Interviewer: How can an antibody grip a site that mixes acidic side chains, hydrophobic patches and backbone groups seeking hydrogen bonds? That is the problem on this Pleckstrin homology domain-containing protein from Bacillaceae bacteria.

The target is: MLSDHSIGYIEVKREIDFYYQMQHIEMQFELQLNLGGITSARHQFDLEHVIDVSHKPFSFGGGILYLHTNQGVFPYNIQVDPTYFIHAFKSLKSKK

The starting Fv is: VH: QVQLVQSGAEVKKPGSSVKVSCKASGYDFELSYMNWVRQAPGQGLEYLGIILGLSDSANYNEKFKGRVTITADKSTSTAYMELSSLRSEDTAVYYCARTYYDPYGPLNLEFVWGQGTMVTVSS VL: DVVMTQSPLSLPVTLGQPASISCRSSQSLLDKFGNTFLYWFQQRPGQSPRRLIYQASNRASGVPDRFSGSGSGTDFTLKISRVEAEDVGVYYCMQTYKILITFGQGTKLEIK

Structure prediction before any mutation:
Amino acid sequence: MLSDHSIGYIEVKREIDFYYQMQHIEMQFELQLNLGGITSARHQFDLEHVIDVSHKPFSFGGGILYLHTNQGVFPYNIQVDPTYFIHAFKSLKSKK
Amino acid sequence: QVQLVQSGAEVKKPGSSVKVSCKASGYDFELSYMNWVRQAPGQGLEYLGIILGLSDSANYNEKFKGRVTITADKSTSTAYMELSSLRSEDTAVYYCARTYYDPYGPLNLEFVWGQGTMVTVSS
Amino acid sequence: DVVMTQSPLSLPVTLGQPASISCRSSQSLLDKFGNTFLYWFQQRPGQSPRRLIYQASNRASGVPDRFSGSGSGTDFTLKISRVEAEDVGVYYCMQTYKILITFGQGTKLEIK
């Protein structure tokens, strides 16, 4: 019964439609955070291995959320303010 | 395409400091970690520490307790390692090494090494 | 600190014969998702290290198939099925389980 915290992110997929026109399709995903770690659509991280979570804001809102891990830096294109998620991460890290 | 170019060889006296630079090109400097590793003549690899690009957070091998400082200048894509209170045992080749992970590629931590910088500490 | 211990430290091999290098870590390098944070590097004389094996068993791009890695947890092996002259150098195991990397002592491979 772990408390889940989540934040949505997008990935853009390029497709050619029926008219041979390039289209950009936004796909919606979530990062999920709990005591077990952080899970994305593509990757899973033990909480121990996530060193920090940071944010590079865009001027219109949202931005890029970065996971700093023992496997490298993982960027996530977010559309909402990540302050809640970052604070939740830091709170869970302090319980270690 | 990805390149790490280090500053030139240095000869230093005991008790002084050395600052080695590592200029990166061909990738997004902020999405990588920069590691520093040294190798004394005829010896194995010894890890000095790492800087996390976006956070400017550095972590150090405890052996070098307070003598090593790792920094980065994002505007020039250049990492620095400074070692103070030099001793003859610090004579080594000093390498920078970029580690990165392509979040959209194979699950694989990539390494790119600089050419090395010889630091000789002698009186 | 994660201590990495290699054996042997010196490995003379007859050209064309197999070679085997062991590496042991002081703690498991396996996470709960099945990732194994163990790498093998080759350092040819006068060169920077080059990655051979990532995550214990996967050959890096451009590495000949005579190189293979195996093991999990704390015990790992690098094998060369048929040693060639270009394989002379020092071989290191390396862990990335912790943010601070540690290396084995190195195994010097020589043609006898």

Designer: Every structure and change in binding here comes from a computational assessment of predicted interfaces, not from measurement. Numbering is sequential along each chain, and VH or VL marks the antibody's residues. Each candidate is compared with the incumbent, the best design so far.

Interviewer: What happens with VL Asp31 to Leu, in CDR-L1?

Designer: It is expected to hurt badly, so the start remains the incumbent. Asp only grazes target His49, yet with Leu no reliable binding arrangement emerges. That slight contact doesn't explain so large a loss.

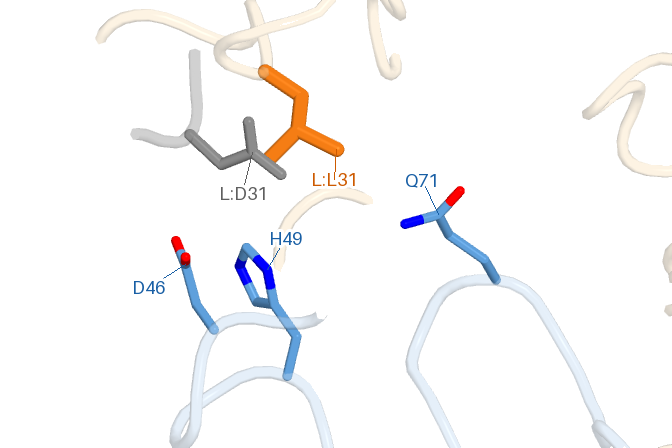
VL Asp31 to Leu, with the old side chain gray, the new one orange, and target Asp46, His49 and Gln71 blue. Each close-up shows one of several predicted models, with close polar atoms joined by dashes; a bond that most other predictions lack is treated as absent in the text.

Interviewer: And VH Ser55 to Ile, in CDR-H2?

Designer: This is expected to enhance affinity and becomes the incumbent. Ser scarcely reaches target Asp52 and His68, whereas Ile rests against both, probably filling space over these strands. VL Tyr97 also gains contact with target Glu48.

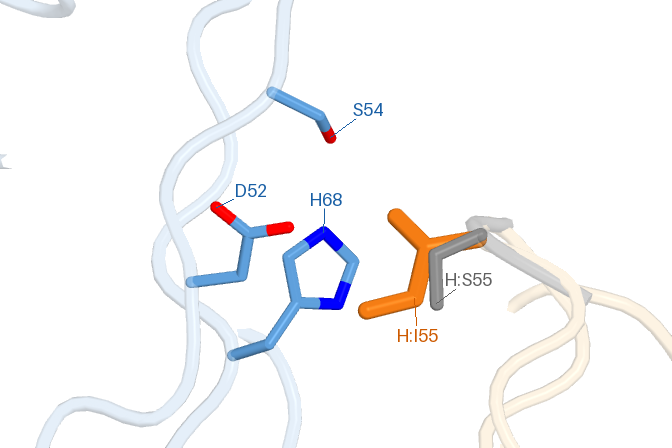
VH Ser55 to Ile, with target Asp52, Ser54 and His68.

Interviewer: What about VL Lys98 to Glu, in CDR-L3?

Designer: Predicted affinity holds level, and Lys stays. Its salt bridge to target Glu48 disappears and Glu finds no lasting partner, suggesting that the bridge contributes little.

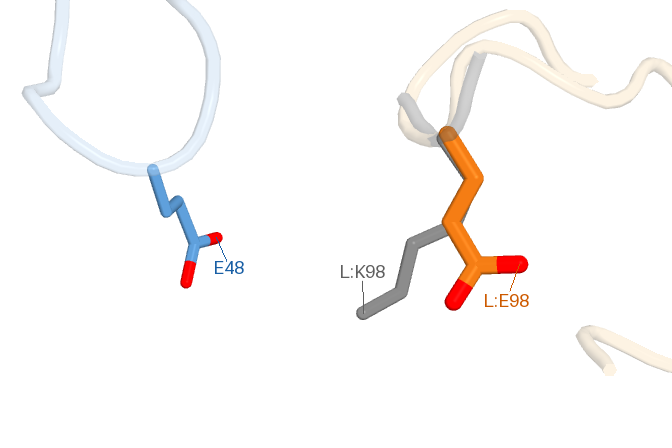
VL Lys98 to Glu, with target Glu48.

Interviewer: How does VH Tyr33 to Asn fare, in CDR-H1?

Designer: It is expected to reduce affinity and is dropped. Tyr hydrogen-bonds to the target backbone at Thr69 and Gly72 while lying against Gly72 and Val73. The shorter Asn merely brushes the latter pair. VL Phe33 gains contact with target Thr39, but VH Leu52 loses target Ile51.

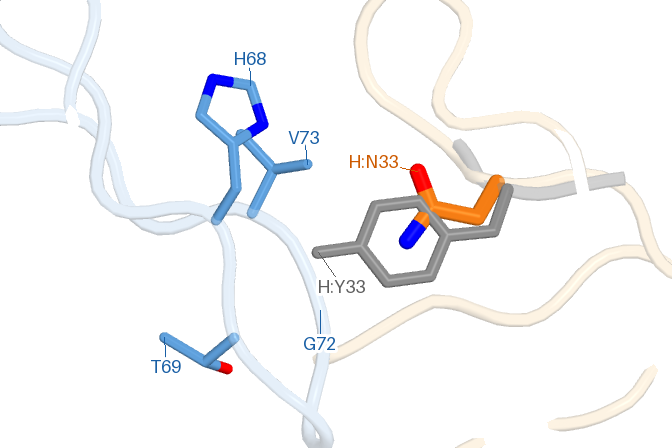
VH Tyr33 to Asn, with target His68, Thr69, Gly72 and Val73.

Interviewer: And VH Leu31 to Gln, in the same loop?

Designer: No real change is expected, so Leu remains. Both sit against target Tyr66, and Gln adds a hydrogen bond to it, which may only repay the cost of shedding water.

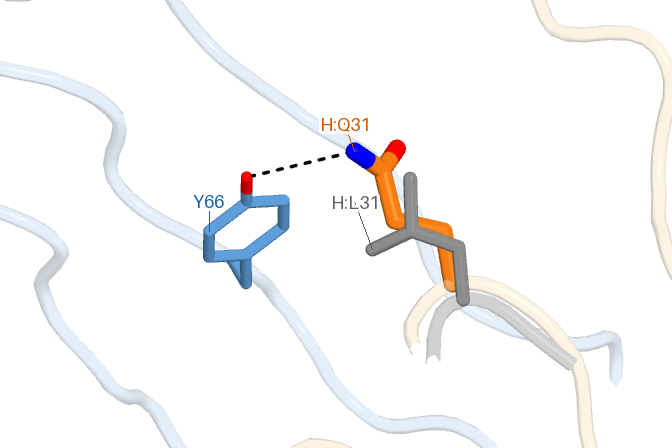
VH Leu31 to Gln, with target Tyr66.

Interviewer: What does VL Thr96 to Leu do in CDR-L3?

Designer: It is predicted to be neutral and isn't kept. The hydrogen bond to target Asn70 comes from this residue's backbone and survives the substitution, although VL Phe37 loses contact with Asn70.

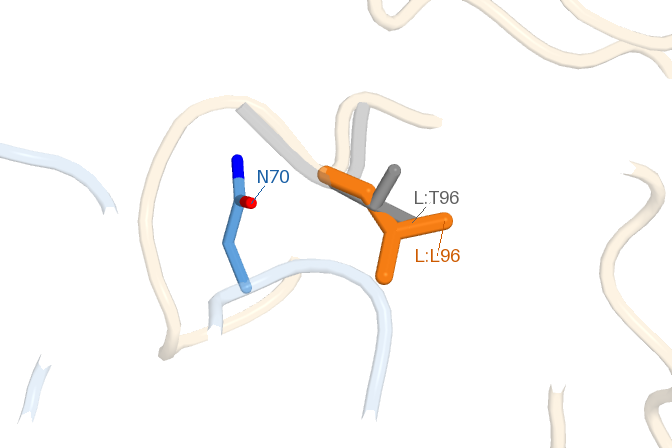
VL Thr96 to Leu, with target Asn70.

Interviewer: How about VH Leu31 to Ile?

Designer: Modelled affinity hardly moves, and the incumbent stands. Ile only skims target Tyr66 and Val73, so Leu's closer fit against Tyr66 seems dispensable.

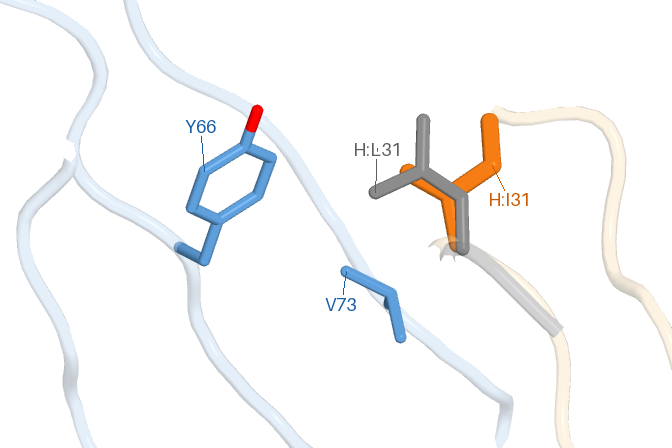
VH Leu31 to Ile, with target Tyr66 and Val73.

Interviewer: And VH Tyr33 to Trp?

Designer: That is expected to hurt, so Tyr stays. The larger ring covers target Thr69, Asn70, Gly72 and Val73 but loses Tyr's hydrogen bonds to the backbone, and VL Tyr97 loses contact with target Glu48. Broader packing apparently cannot compensate.

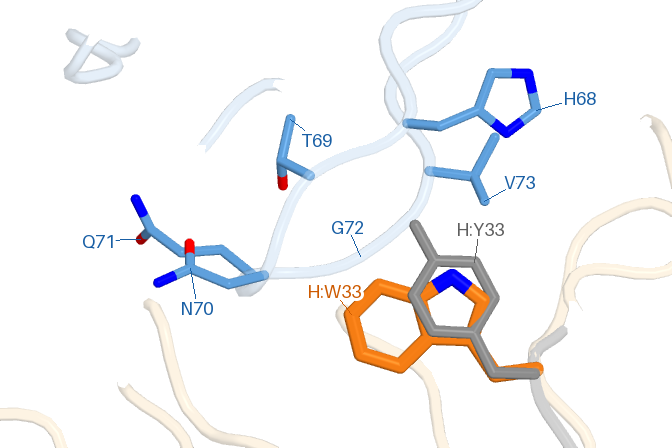
VH Tyr33 to Trp, with target His68 through Val73.

Interviewer: What follows from VH Ile55 to Asp?

Designer: It is expected to reduce affinity sharply, and Ile is retained. Packing against target Asp52 and His68 gives way to a negative charge beside Asp52, which probably repels it. VH Leu52 also parts from target Ile51.

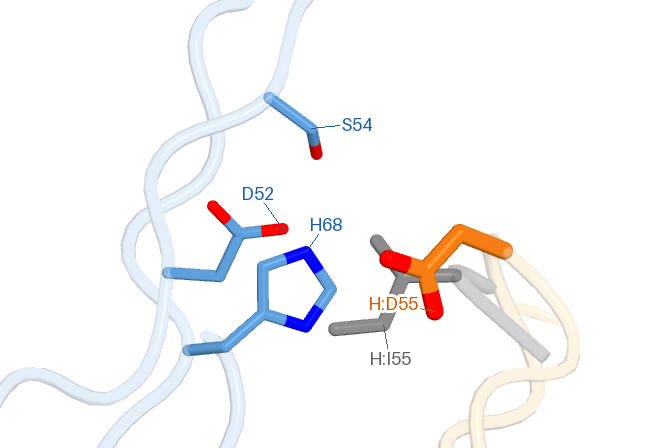
VH Ile55 to Asp, with target Asp52, Ser54 and His68.

Interviewer: And VH Gly53 to Ile, also in CDR-H2?

Designer: This substitution is expected to help, and joins VH Ile55 in the new incumbent. Neither Gly nor Ile contacts the target consistently, so contacts don't explain the gain. Replacing flexible glycine might steady the loop.

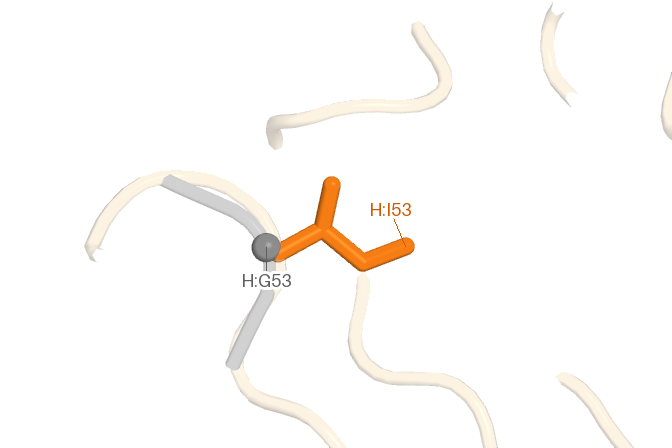
VH Gly53 to Ile, with no target residue near enough to show.

Interviewer: What about VH Tyr104 to Phe, in CDR-H3?

Designer: Binding is expected to stay much the same, so Tyr remains. Either ring lies against target Arg42, and the hydroxyl appears unnecessary.

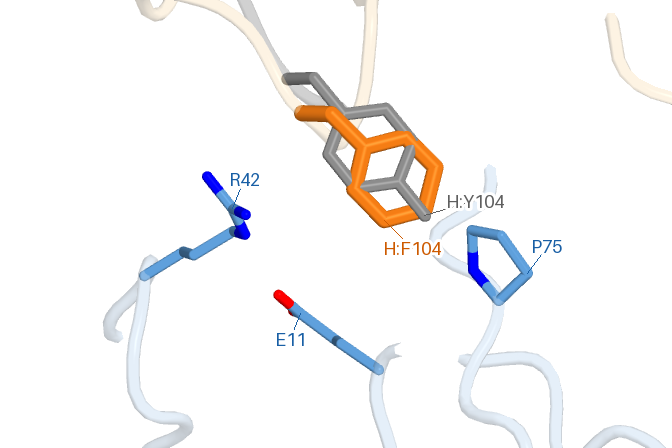
VH Tyr104 to Phe, with target Glu11, Arg42 and Pro75.

Interviewer: How does VH Tyr33 to Thr compare?

Designer: It is expected to hurt greatly and is set aside. Thr, probably too short, keeps none of Tyr's contacts with target Thr69, Gly72 and Val73. VL Phe37 also loses target Asn70, and a regained salt bridge from VL Lys98 to target Glu48 offers no rescue.

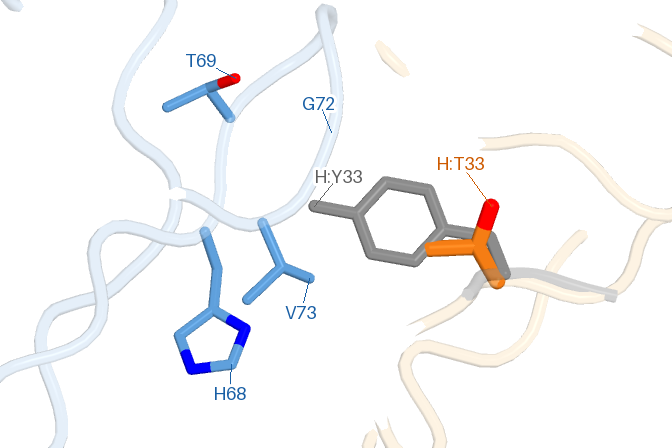
VH Tyr33 to Thr, with target His68, Thr69, Gly72 and Val73.

Interviewer: And VH Tyr33 to Lys?

Designer: The incumbent stays, because Lys is expected to reduce affinity. It hydrogen-bonds to the target backbone at Thr69 and Asn70, and the VL Lys98 salt bridge returns. But Tyr's bond to target Gly72 and its packing against Gly72 and Val73 are gone, suggesting that reaching the backbone is not enough.

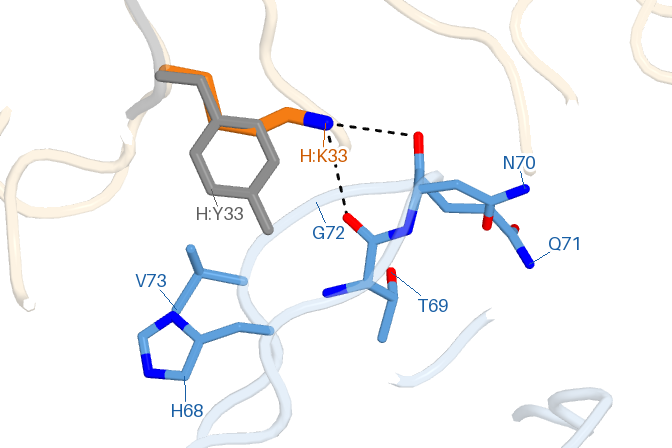
VH Tyr33 to Lys, with target His68 through Val73.

Interviewer: What happens with VL Phe33 to His, in CDR-L1?

Designer: The prediction is essentially a tie, leaving Phe in place. Phe lies across target Gln44, Phe45 and Asp46, while His packs against Gln44 and Phe45 and hydrogen-bonds to Gln44 and Asp46. VL Asp31 now sits near the like-charged target Asp46, possibly offsetting those bonds.

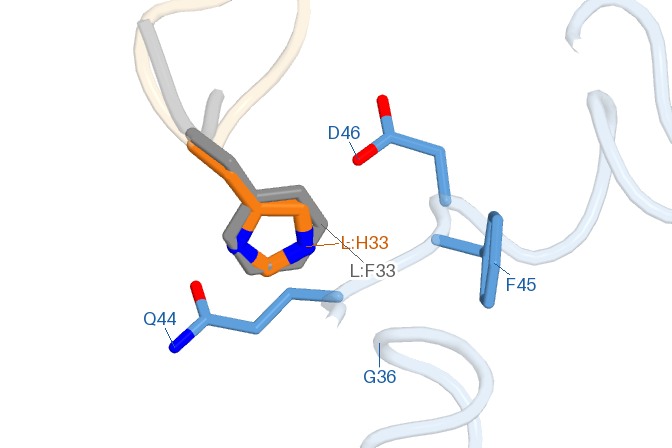
VL Phe33 to His, with target Gly36, Gln44, Phe45 and Asp46.

Interviewer: And VH Tyr104 to Thr?

Designer: It is expected neither to help nor to hurt, and isn't adopted. Thr makes no persistent contact, so even the ring's packing against target Arg42 seems to matter little.

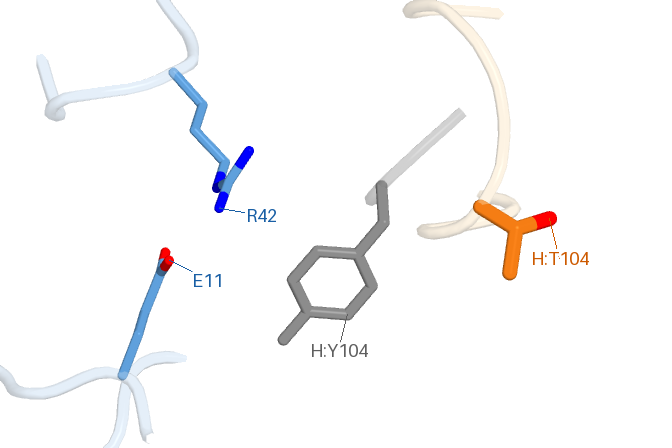
VH Tyr104 to Thr, with target Glu11 and Arg42.

Interviewer: What about VL Phe33 to Thr?

Designer: Computed affinity is about equal, and Phe stays. Of Phe's partners, Thr keeps only target Gln44. VL Asp31 nears target Asp46 and settles against His49, while hydrogen bonds from VL Lys32 to target Gly36 and from VL Tyr97 to target His49 vanish. The contacts don't explain this tolerance.

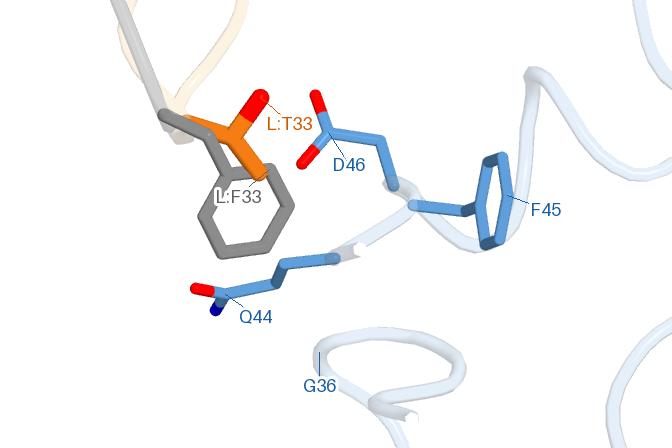
VL Phe33 to Thr, with target Gly36, Gln44, Phe45 and Asp46.

Interviewer: And VL Phe33 to Tyr?

Designer: Little difference is predicted, so the incumbent holds. Tyr covers target Gln44, Phe45 and Asp46 as Phe does, and its hydroxyl adds no bond to the target.

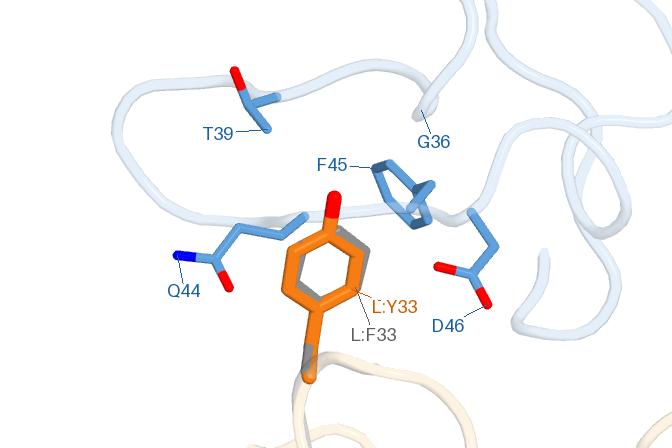
VL Phe33 to Tyr, with target Gly36, Thr39, Gln44, Phe45 and Asp46.

Interviewer: How does VH Tyr101 to Asn fare, in CDR-H3?

Designer: It is expected to enhance affinity and is carried forward. Both residues rest against target Phe74, but new hydrogen bonds appear elsewhere: from the backbones of VH Tyr104 and Gly105 to target Arg42 and His43 respectively, and from VL Tyr39 to target Gln71. The smaller side chain may let the loop settle closer.

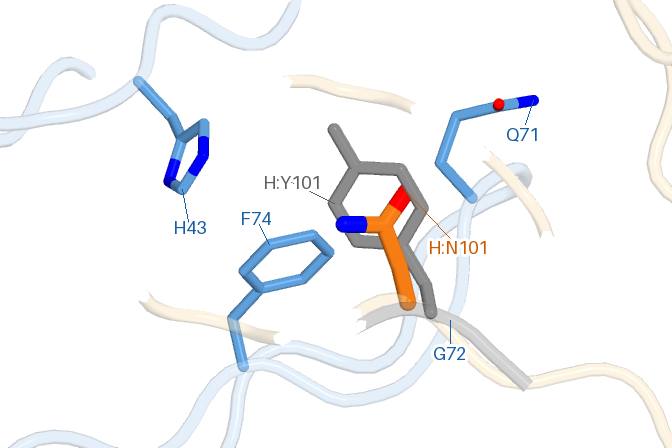
VH Tyr101 to Asn, with target His43, Gln71, Gly72 and Phe74.

Interviewer: Which design leads overall?

Designer: The one combining VH Ser55 to Ile, VH Gly53 to Ile and VH Tyr101 to Asn. Together they are expected to enhance affinity greatly over the start, and the interface is predicted with confidence.

Its sequence is: VH: QVQLVQSGAEVKKPGSSVKVSCKASGYDFELSYMNWVRQAPGQGLEYLGIILILIDSANYNEKFKGRVTITADKSTSTAYMELSSLRSEDTAVYYCARTYNDPYGPLNLEFVWGQGTMVTVSS VL: DVVMTQSPLSLPVTLGQPASISCRSSQSLLDKFGNTFLYWFQQRPGQSPRRLIYQASNRASGVPDRFSGSGSGTDFTLKISRVEAEDVGVYYCMQTYKILITFGQGTKLEIK

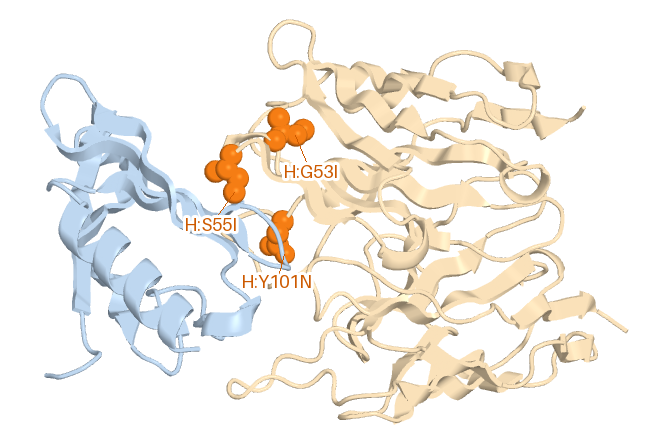
The final complex, with the target pale blue, the antibody pale orange, and the substituted VH Ile53, Ile55 and Asn101 side chains as orange spheres.

Interviewer: So what does this target want from a binder?

Designer: The predictions favor Tyr at VH 33, combining ring packing with hydrogen bonds to the target backbone at Thr69 and Gly72. They favor hydrophobic Ile at VH 55 against target Asp52 and His68, Ile over Gly at VH 53, and compact Asn at VH 101, with the CDR-H3 backbone engaging target Arg42 and His43.

Around these, VH Pro103 and Leu107 cover target Phe74, and the CDR-L3 backbone bonds to target Asn70, though no candidate isolates their worth. VH 31 and 104 and VL 33, 96 and 98 tolerate the substitutions tried. The predictions argue against an acid at VH 55, Leu in place of VL Asp31, and any replacement for VH Tyr33 that gives up either its packing or its hydrogen bonds.